The starting design is an antibody Fv modelled against a DUF3572 family protein from Phaeovulum, and it sits mostly on the target's helices.

Target sequence: MRIGQDTAEDLAASATIWLAGDPEIAGGFLSATGLAPEDLAQVAGDRGFLLAVLDYLLQRDDWVLAFARDQGIDPALPMLARQVLAGRAGMNWT

Starting design: VH: EVQLVESGGGLVQPGGSLRLSCAASGFTISGSSMHWVRQAPGKGLEWVASIFLPWGTKSYADSVKGRFTISADTSKNTAYLQMNSLRAEDTAVYYCARENHSGYRYKYTNRLDYWGQGTLVTVSS VL: DIQMTQSPSSLSASVGDRVTITCRASQSIKNRLAWYQQKPGSAPSLLIYSASTLQSGVPSRFSGSRSGTDFTLTISSLQPEDFATYYCQQSTLLGPWTFGQGTKVEIK

Computed backbone of the complex, before any changes:
């Protein structure tokens, strides 16, 4: 299965909205990244931010399954999106 | 049915202040983003501010930064725009609009699907 | 900041005409573009989002497309109720957002 850069970014943005809707998940993300809510508008949508969102989501299989169910998507897509946003750095980009 | 009703517009002198309200019904704002968009007489639309309610994250157009503050009271299902240090160029109809997040947690969307009818702010000596 | 340049600023057309309005972004905005219609004395209403997706209830004569940073709104056969001003709008995940300056479609 292959997705484009635009689709991967949209998926990560959807994951941002998803995790923000649960106070415990949202709080854990902000704590883990050190981001404050007042700073998010400056970085939201940046590749680094979107990667951090997907990395956080992917720490828990139950979160990935819940997100995929809520979005009506294949549960494999969050990891694929993460790989697309990170690129094939170990193969091509470092 | 989704409705947005703006209020608080009026005539104010330069340097004055106003607070606009946007009362929402037919949905709960707490999982949404709320926006203010203005339109000067005979001119186009200008995005002014937004608030992403789940985190309280606020964003402003450069033309209003430092003078305007967006806020919300989820217990009243109402968004606000506090406008300070008003200038003649702030004269406009101010619209409130909803950014649709489709079930609040499930889909990223970046569109304004419901708009209020607007409230007129006139800044004049 | 991202600027949206809309063209033309106005146009005259007859009922039945094919109308095309363009919007150019100053940098890549992917598909994060919406089109709005505004009739005199009314609030804007959403036509198209994600560059090409019709909002529910919007007639199929409206369509949107993207080529790179160029976006197009097309009305395949102009109707009397389509005489209005049209705006494109780019968005970000949490802000800021930007409108184009608008295109007024007038009766010839």
């Amino acid at each position: 299965m292959r997705i484009g850069q635009d689709t991967a970014e949209d998926l990560a943005a959807s994951a941002t909205i998803w995790l923000a809707g649960d106070p415990e998940i949202a709080g854990g993300f902000l704590s883990a990244t050190g981001l404050a809510p007042e700073d998010l508008a400056q970085v939201a949508g940046d590749r680094g931010f979107l990667l951090a969102v997907l990395d956080y989501l992917l720490q828990r299989d139950d979160w990935v399954l819940a997100f995929a169910r809520d979005q009506g998507i294949d549960p494999a897509l969050p990891m694929l999106a993460r790989q697309v946003l990170a690129g094939r750095a170990g193969m091509n980009w470092t | 049915e989704v409705q947005l009703v703006e209020s608080g517009g009026g005539l104010v002198q330069p340097g004055g202040s106003l607070r606009l309200s946007c009362a929402a019904s037919g949905f709960t704002i707490s999982g949404s983003s709320m926006h203010w968009v203005r339109q000067a007489p005979g001119k186009g639309l200008e995005w002014v501010a937004s608030i992403f309610l789940p985190w309280g994250t606020k964003s402003y157009a450069d033309s209003v930064k430092g003078r305007f503050t967006i806020s919300a009271d989820t217990s009243k299902n109402t968004a606000y725009l506090q406008m300070n240090s008003l200038r003649a160029e702030d004269t406009a109809v101010y619209y409130c609009a909803r950014e649709n997040h489709s079930g609040y947690r499930y889909k990223y969307t970046n569109r304004l699907d419901y708009w209020g009818q607007g409230t007129l702010v006139t800044v004049s000596s | 900041d991202i600027q949206m340049t809309q063209s033309p600023s106005s146009l005259s057309a007859s009922v039945g005409d094919r109308v095309t309005i363009t919007c150019r972004a100053s940098q890549s905005i992917k598909n994060r573009l919406a089109w709005y219609q505004q009739k005199p004395g009314s609030a804007p209403s959403l036509l198209i989002y994600s560059a090409s997706t019709l909002q529910s209830g919007v007639p199929s004569r409206f369509s949107g497309s993207r080529s790179g940073t160029d976006f197009t709104l097309t009305i395949s056969s102009l109707q009397p109720e389509d005489f209005a001003t049209y705006y494109c709008q780019q968005s970000t995940l949490l802000g800021p957002w930007t409108f184009g300056q608008g295109t007024k479609v007038e009766i010839k």

Binder residues carry H: for the heavy chain or L: for the light chain, and target residues have no prefix. Numbering is sequential along each chain and follows no antibody scheme. Every structure and outcome here is a computed prediction, with no laboratory measurement behind it.

In CDR-H2, H:W55 lies against a hydrophobic patch of T16, L19, A20, A26, F29, L30 and L40, with H:F52, H:P54 and H:T57 nearby. From CDR-H3, H:H101 touches I17, and H:Y108 covers A13 and I17. In CDR-L3, L:L93 spans A13, T16, I17 and A44, while L:L94 meets L40 and A44. L:K30 of CDR-L1 adds a salt bridge to E9. Each candidate is built on the current lead, initially this design, and compared with it.

The first candidate is H:S59A/L:N31H/L:L94G, and predicted affinity decreases sharply. In the lead, H:S59 grazes A41, L:N31 has no lasting contact, and L:L94 rests against L40 and A44. The candidate cannot be placed reliably on the target. Glycine removes a hydrophobic side chain and may loosen CDR-L3, making it a plausible cause, though the three replacements cannot be separated.

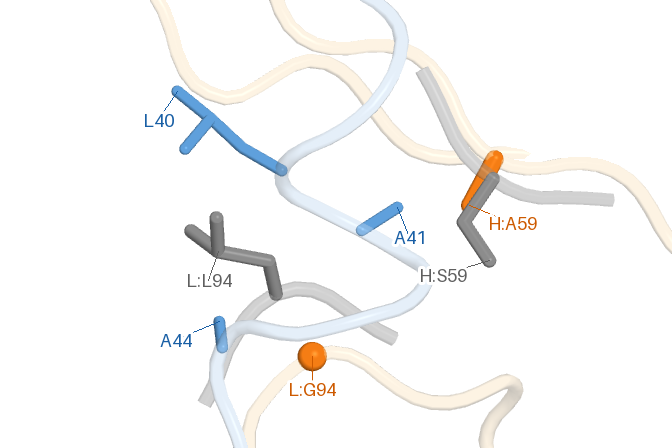
L:L94G and H:S59A are shown with target L40, A41 and A44, with old side chains in gray, new ones in orange and target residues in blue. In every panel, a dashed line is a polar contact in that particular model; the text goes by what most predictions agree on, which may be fewer bonds.

With H:T57V, predicted affinity is essentially unchanged. Threonine hydrogen-bonds to the backbone of P37 and touches L40 and A41. Valine has a similar shape but no hydroxyl, so it gives up the bond while making nonpolar contact with all three residues. The exchange appears to be even, and the lead keeps threonine.

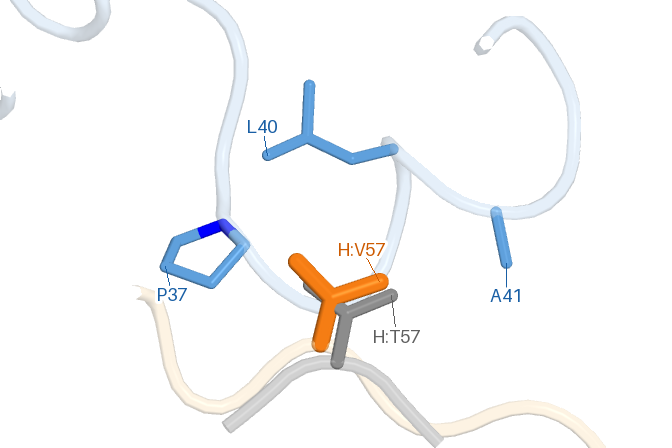
H:T57V is shown with target P37, L40 and A41.

H:R105F/H:Y106F leaves predicted affinity about where it was. These CDR-H3 residues only brush the target in the lead, H:R105 at Q71 and H:Y106 at S14 and Q71. H:F105 finds no stable partner, while H:F106 settles among T7, L11, I73 and L77. That largely nonpolar patch suits a phenyl ring, but the pair brings no net gain and is set aside.

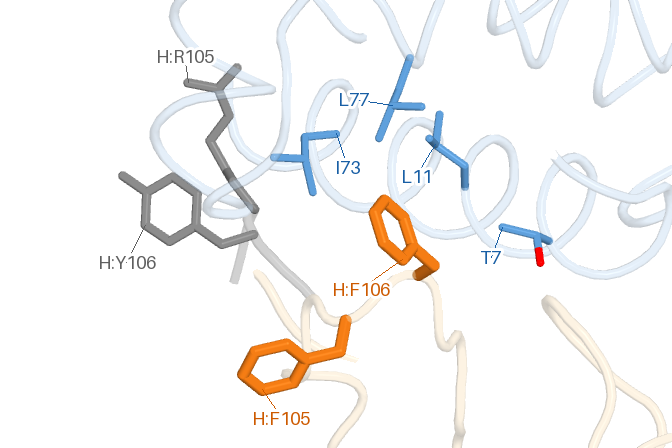
H:Y106F and H:R105F are shown with target T7, L11, I73 and L77, with the old binder laid onto the new pose.

Predicted affinity decreases steeply for H:S59L/L:L94K, and no dependable binding arrangement emerges. Lysine brings a charge to where leucine meets the nonpolar L40 and A44, and the bulkier H:L59 might crowd A41. Both large losses so far alter the same two positions, so either could be the sensitive one.

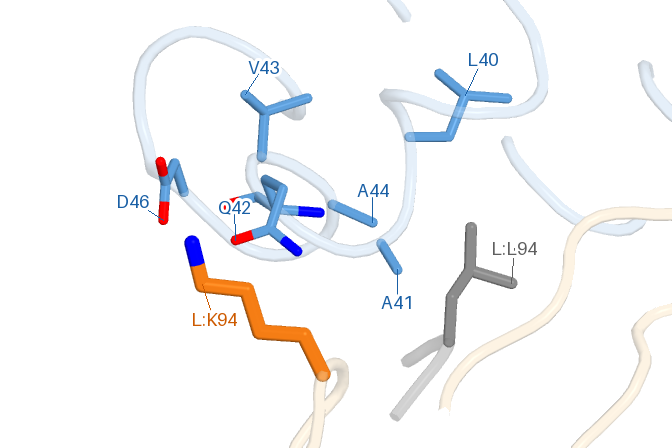
L:L94K is shown with target L40, A41, Q42, V43, A44 and D46, with the variant laid onto the earlier design's pose.

For H:H101Y/H:Y108F, predicted affinity increases. H:Y101 keeps the histidine's contact with I17, offering a larger ring. H:F108 still covers A13 and I17, and its backbone now hydrogen-bonds to S14. Nearby, the backbone of H:R105 bonds to Q71, and H:Y106 reaches I17 and W18. The pair seems to seat CDR-H3 better around a hydrophobic stretch of helix, and this candidate becomes the current lead.

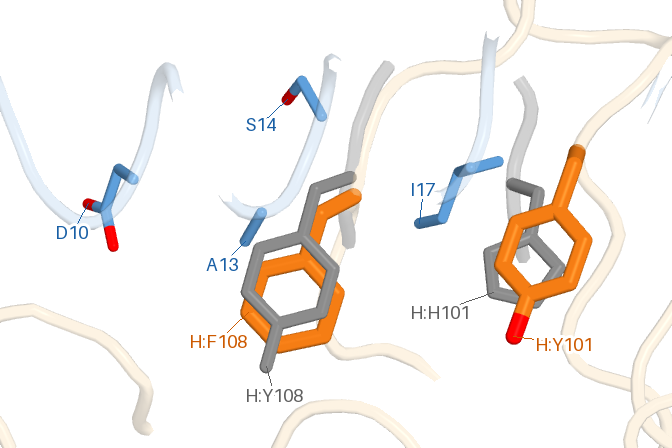
H:Y108F and H:H101Y are shown with target D10, A13, S14 and I17.

The next candidate, H:Y104K/L:L94F, decreases predicted affinity. H:Y104 has no regular partner, and lysine there only skims D70. L:F94 retains the leucine's contacts with L40 and A44 and adds T16 and A41. The contacts do not explain the decline, a reminder that touching more of the target need not help. The lead stays as it is.

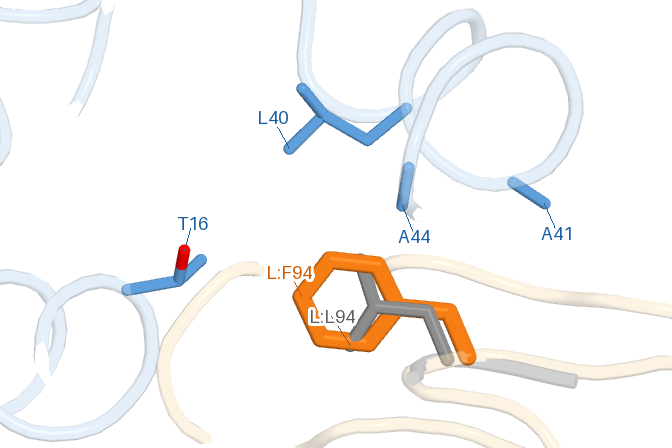
L:L94F is shown with target T16, L40, A41 and A44.

H:P54N/H:Y106R brings a large decrease in predicted affinity, leaving the binder's position uncertain. In the lead, H:P54 sits against A20, and H:Y106 against I17 and W18. Both replacements put polar groups at nonpolar contacts, and losing proline may also relax the turn that presents H:W55. Either could account for the drop.

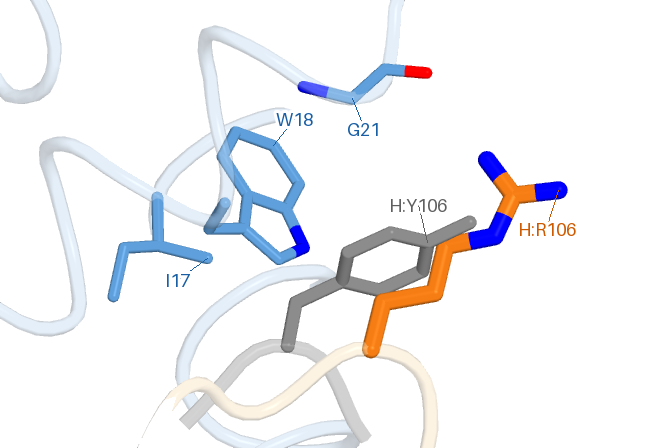
H:Y106R is shown with target I17, W18 and G21, with the variant laid onto the earlier design's pose.

With H:S32Y/H:K107Q/L:L94F, predicted affinity increases. Position H:32 in CDR-H1 makes no sustained contact before or after. H:K107 leans on Q71, whereas glutamine lightly touches D10 and S14. L:F94 again spreads across T16, L40, A41 and A44. Elsewhere, H:W55 leaves L19 and hydrogen-bonds to the backbone of A26, H:R105 forms a bond between its backbone and that of Q71, and H:Y106 trades I17 and W18 for T7.

L:L94F has now appeared in both a loss and a gain, so the ring can be accommodated but cannot be given the credit. All three replacements enter the current lead.

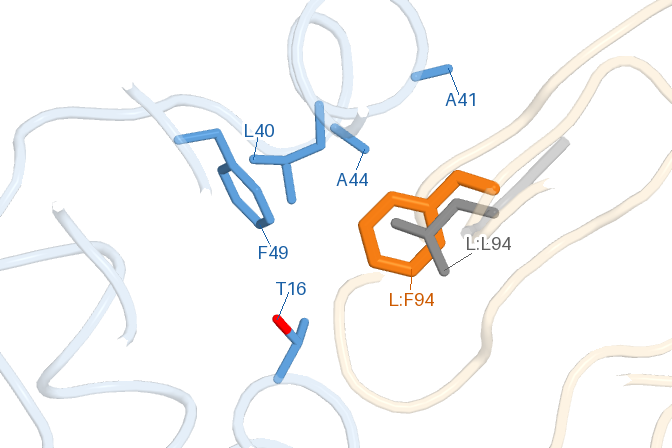
L:L94F is shown with target T16, L40, A41, A44 and F49.

H:Y101E alone decreases predicted affinity drastically, and the modelled complex is no longer trustworthy. Tyrosine here lies against I17, as histidine did before it. Glutamate removes the ring and places a charge beside a hydrocarbon side chain, which probably costs both packing and favorable contact with water.

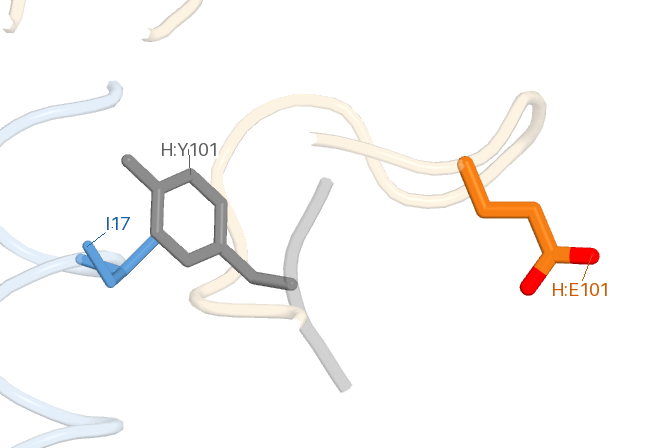
H:Y101E is shown with target I17, with the variant laid onto the earlier design's pose.

Predicted affinity also decreases heavily with H:Y101L/H:F108P, which yields no convincing complex. Both rings contact I17 in the lead, and H:F108 also lies along D10, A13 and S14, its backbone bonding to D10. Proline cannot cover that surface, lacks a backbone NH and constrains the loop. Because it accompanies H:Y101L, whether leucine alone would serve remains open.

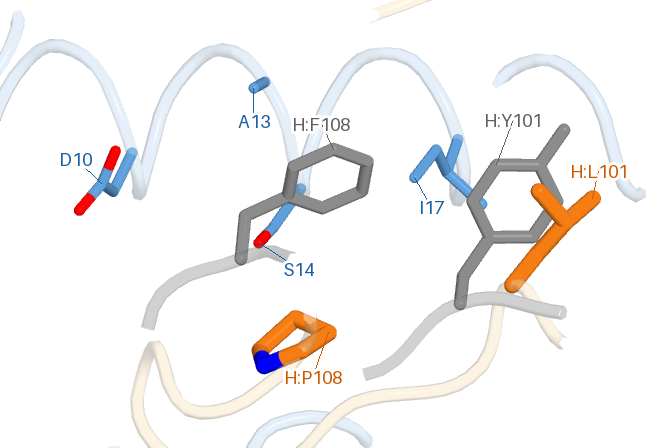
H:F108P and H:Y101L are shown with target D10, A13, S14 and I17.

H:S102G increases predicted affinity. Neither serine nor glycine holds a contact with the target, and the bond between the backbones of H:R105 and Q71 is lost, so contacts do not account for the gain. Glycine allows backbone angles that other residues disfavor and may let CDR-H3 take a less strained shape. It is carried into the current lead.

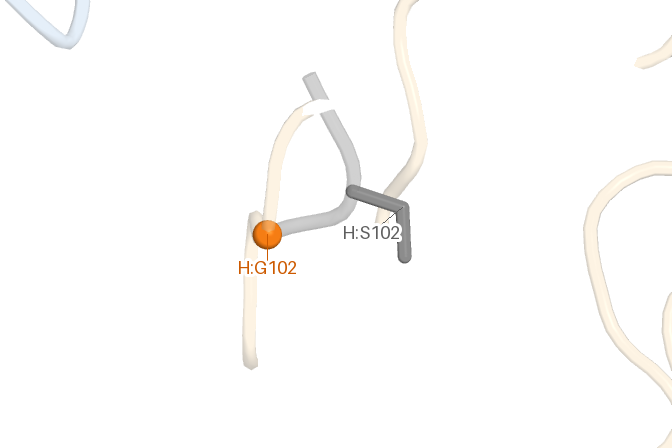
H:S102G is shown, with no target residue close enough to be drawn.

For H:W55R/H:Y106F/L:L93M, the decrease in predicted affinity is large, and the binder has no reliable placement. In the lead, H:W55 covers T16, A20, A26, F29, L30 and L40, H:Y106 touches I73 and L77, and L:L93 bridges A13, T16, I17 and A44. Arginine in the tryptophan's hydrophobic patch is the likeliest cause. The other replacements are chemically mild, and H:Y106F was tolerated in an earlier pair, though none is isolated here.

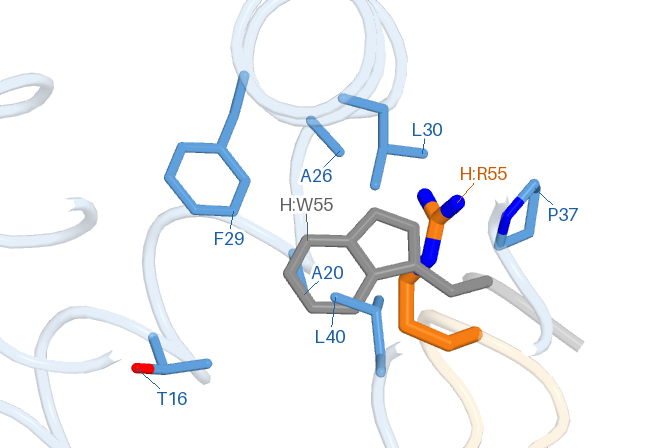
H:W55R is shown with target T16, A20, A26, F29, L30, P37 and L40.

When H:F52G is tried, predicted affinity decreases severely. The phenylalanine rests on I17 and A20, and without it the docking becomes uncertain. Glycine probably leaves a gap over this nonpolar surface and may make CDR-H2 more mobile. Unlike the glycine at H:102, this one replaces a side chain that directly engages the target.

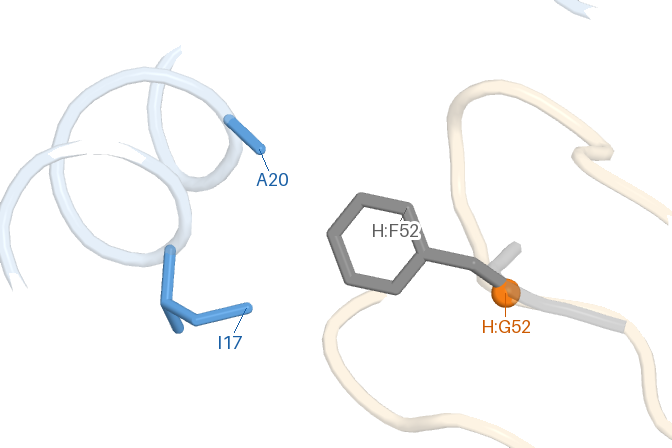
H:F52G is shown with target I17 and A20, with the variant laid onto the earlier design's pose.

H:Y104K/H:Q107E gives an increase in predicted affinity. Where H:Y104 has no consistent contact, H:K104 hydrogen-bonds to Q71 through its backbone. H:E107 stays at the fringe, brushing D10 and S14 as glutamine did, and now Q71 too. L:K30 gains a salt bridge to D10, while H:F108 loses touch with S14.

Neither new charge forms a salt bridge with the target, so the benefit may come from a shift in the loop. H:Y104K was also part of an earlier loss, which suggests that its context matters. The pair joins the current lead.

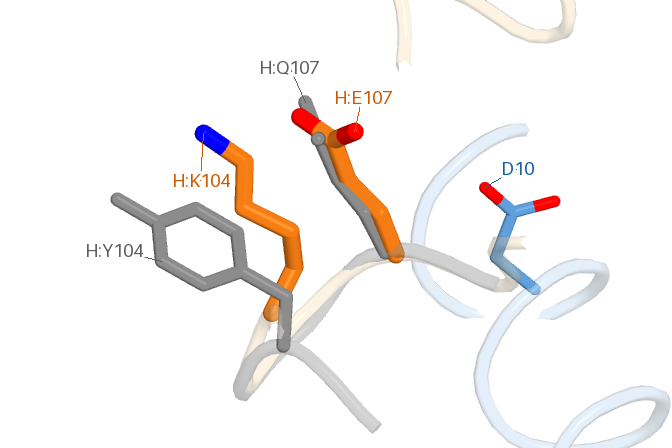
H:Q107E and H:Y104K are shown with target D10.

Predicted affinity decreases with H:R105D. Arginine contacts G72 and bonds to Q71 through its backbone, whereas aspartate only grazes Q71, G72 and I73. The hydrogen bonds from H:K104 to Q71 and H:W55 to A26 disappear, as does the L:K30 bridge to D10. New contacts from H:Y106 to T7 and H:F108 to S14 do not appear to compensate.

Phenylalanine was tolerated here in an earlier pair, so the trouble may be a negative charge near acidic target residues more than the loss of arginine. The lead keeps H:R105.

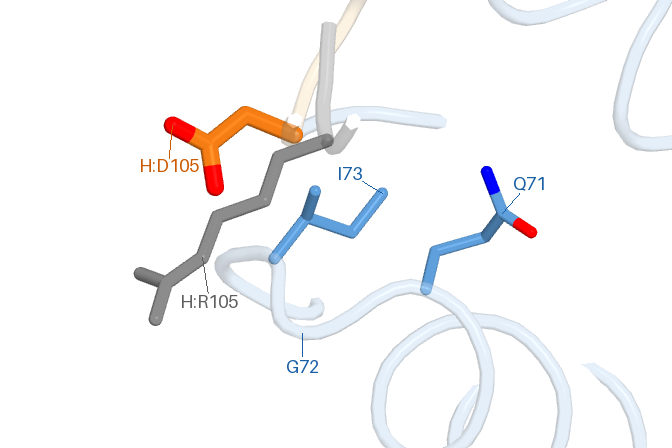
H:R105D is shown with target Q71, G72 and I73.

L:K30R makes little difference to predicted affinity. Lysine already touches D6 and forms salt bridges with E9 and D10. Arginine keeps these and pairs with D6 as well, while L:F94 loses contact with T16. Either positive side chain seems to satisfy this acidic patch, and lysine stays.

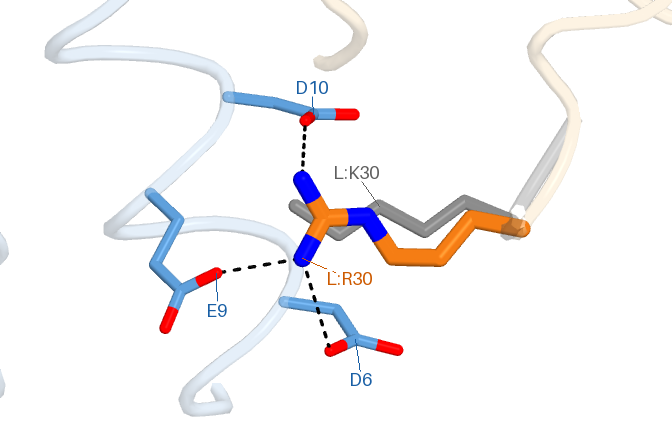
L:K30R is shown with target D6, E9 and D10.

With H:Y106F/L:K30R, predicted affinity again holds roughly level. Phenylalanine meets I73 and L77 just as tyrosine does, suggesting that the hydroxyl contributes little. L:R30 repeats its salt bridges to D6, E9 and D10, and L:F94 again lets go of T16. Neither replacement is adopted.

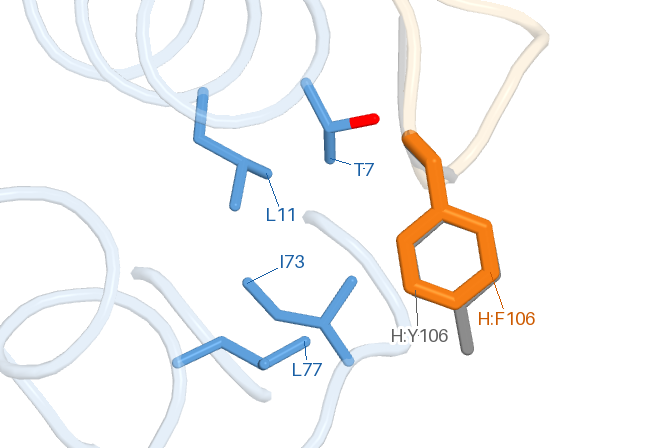
H:Y106F is shown with target T7, L11, I73 and L77.

The best design overall is the lead formed by H:Y104K/H:Q107E. Relative to the start it carries H:S32Y/H:H101Y/H:S102G/H:Y104K/H:K107E/H:Y108F/L:L94F. Its predicted affinity is much higher, and its interface is modelled with confidence.

Final design: VH: EVQLVESGGGLVQPGGSLRLSCAASGFTISGYSMHWVRQAPGKGLEWVASIFLPWGTKSYADSVKGRFTISADTSKNTAYLQMNSLRAEDTAVYYCARENYGGKRYEFTNRLDYWGQGTLVTVSS VL: DIQMTQSPSSLSASVGDRVTITCRASQSIKNRLAWYQQKPGSAPSLLIYSASTLQSGVPSRFSGSRSGTDFTLTISSLQPEDFATYYCQQSTLFGPWTFGQGTKVEIK

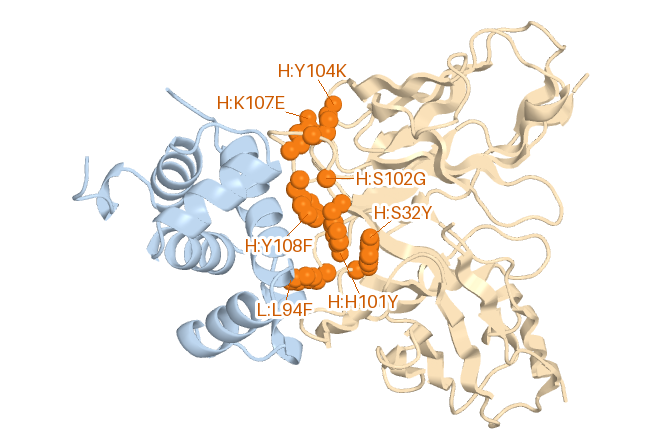
The whole final complex is shown with the target in pale blue, the binder in pale orange and side chains that differ from the start as orange spheres.

For this target, the predictions favor broad hydrophobic cover of the helical face running from A13 to A20 and of the neighboring L40. Rings at H:52 and H:101 against I17 have the most direct support, since a single replacement at either brings a large predicted loss. The modelled core also uses H:W55 over A26, F29 and L30, H:P54 at A20, H:F108 along D10, A13 and I17, and large nonpolar residues at L:93 and L:94. The evidence for these comes from contacts and combined replacements.

Around that core, the predictions favor positive charge facing the acidic D6, E9 and D10. Lysine or arginine serves at L:30, and L:R32 also pairs with D10 in the final design. CDR-H3 fares best with glycine at H:102, the H:K104 and H:E107 pair, and the backbones of H:104 and H:105 bonding to Q71. H:106 accepts tyrosine or phenylalanine against I73 and L77, and H:57 accepts threonine or valine.

The predictions disfavor charges on the hydrophobic face, glycine or proline in place of a contacting ring, and aspartate at H:105.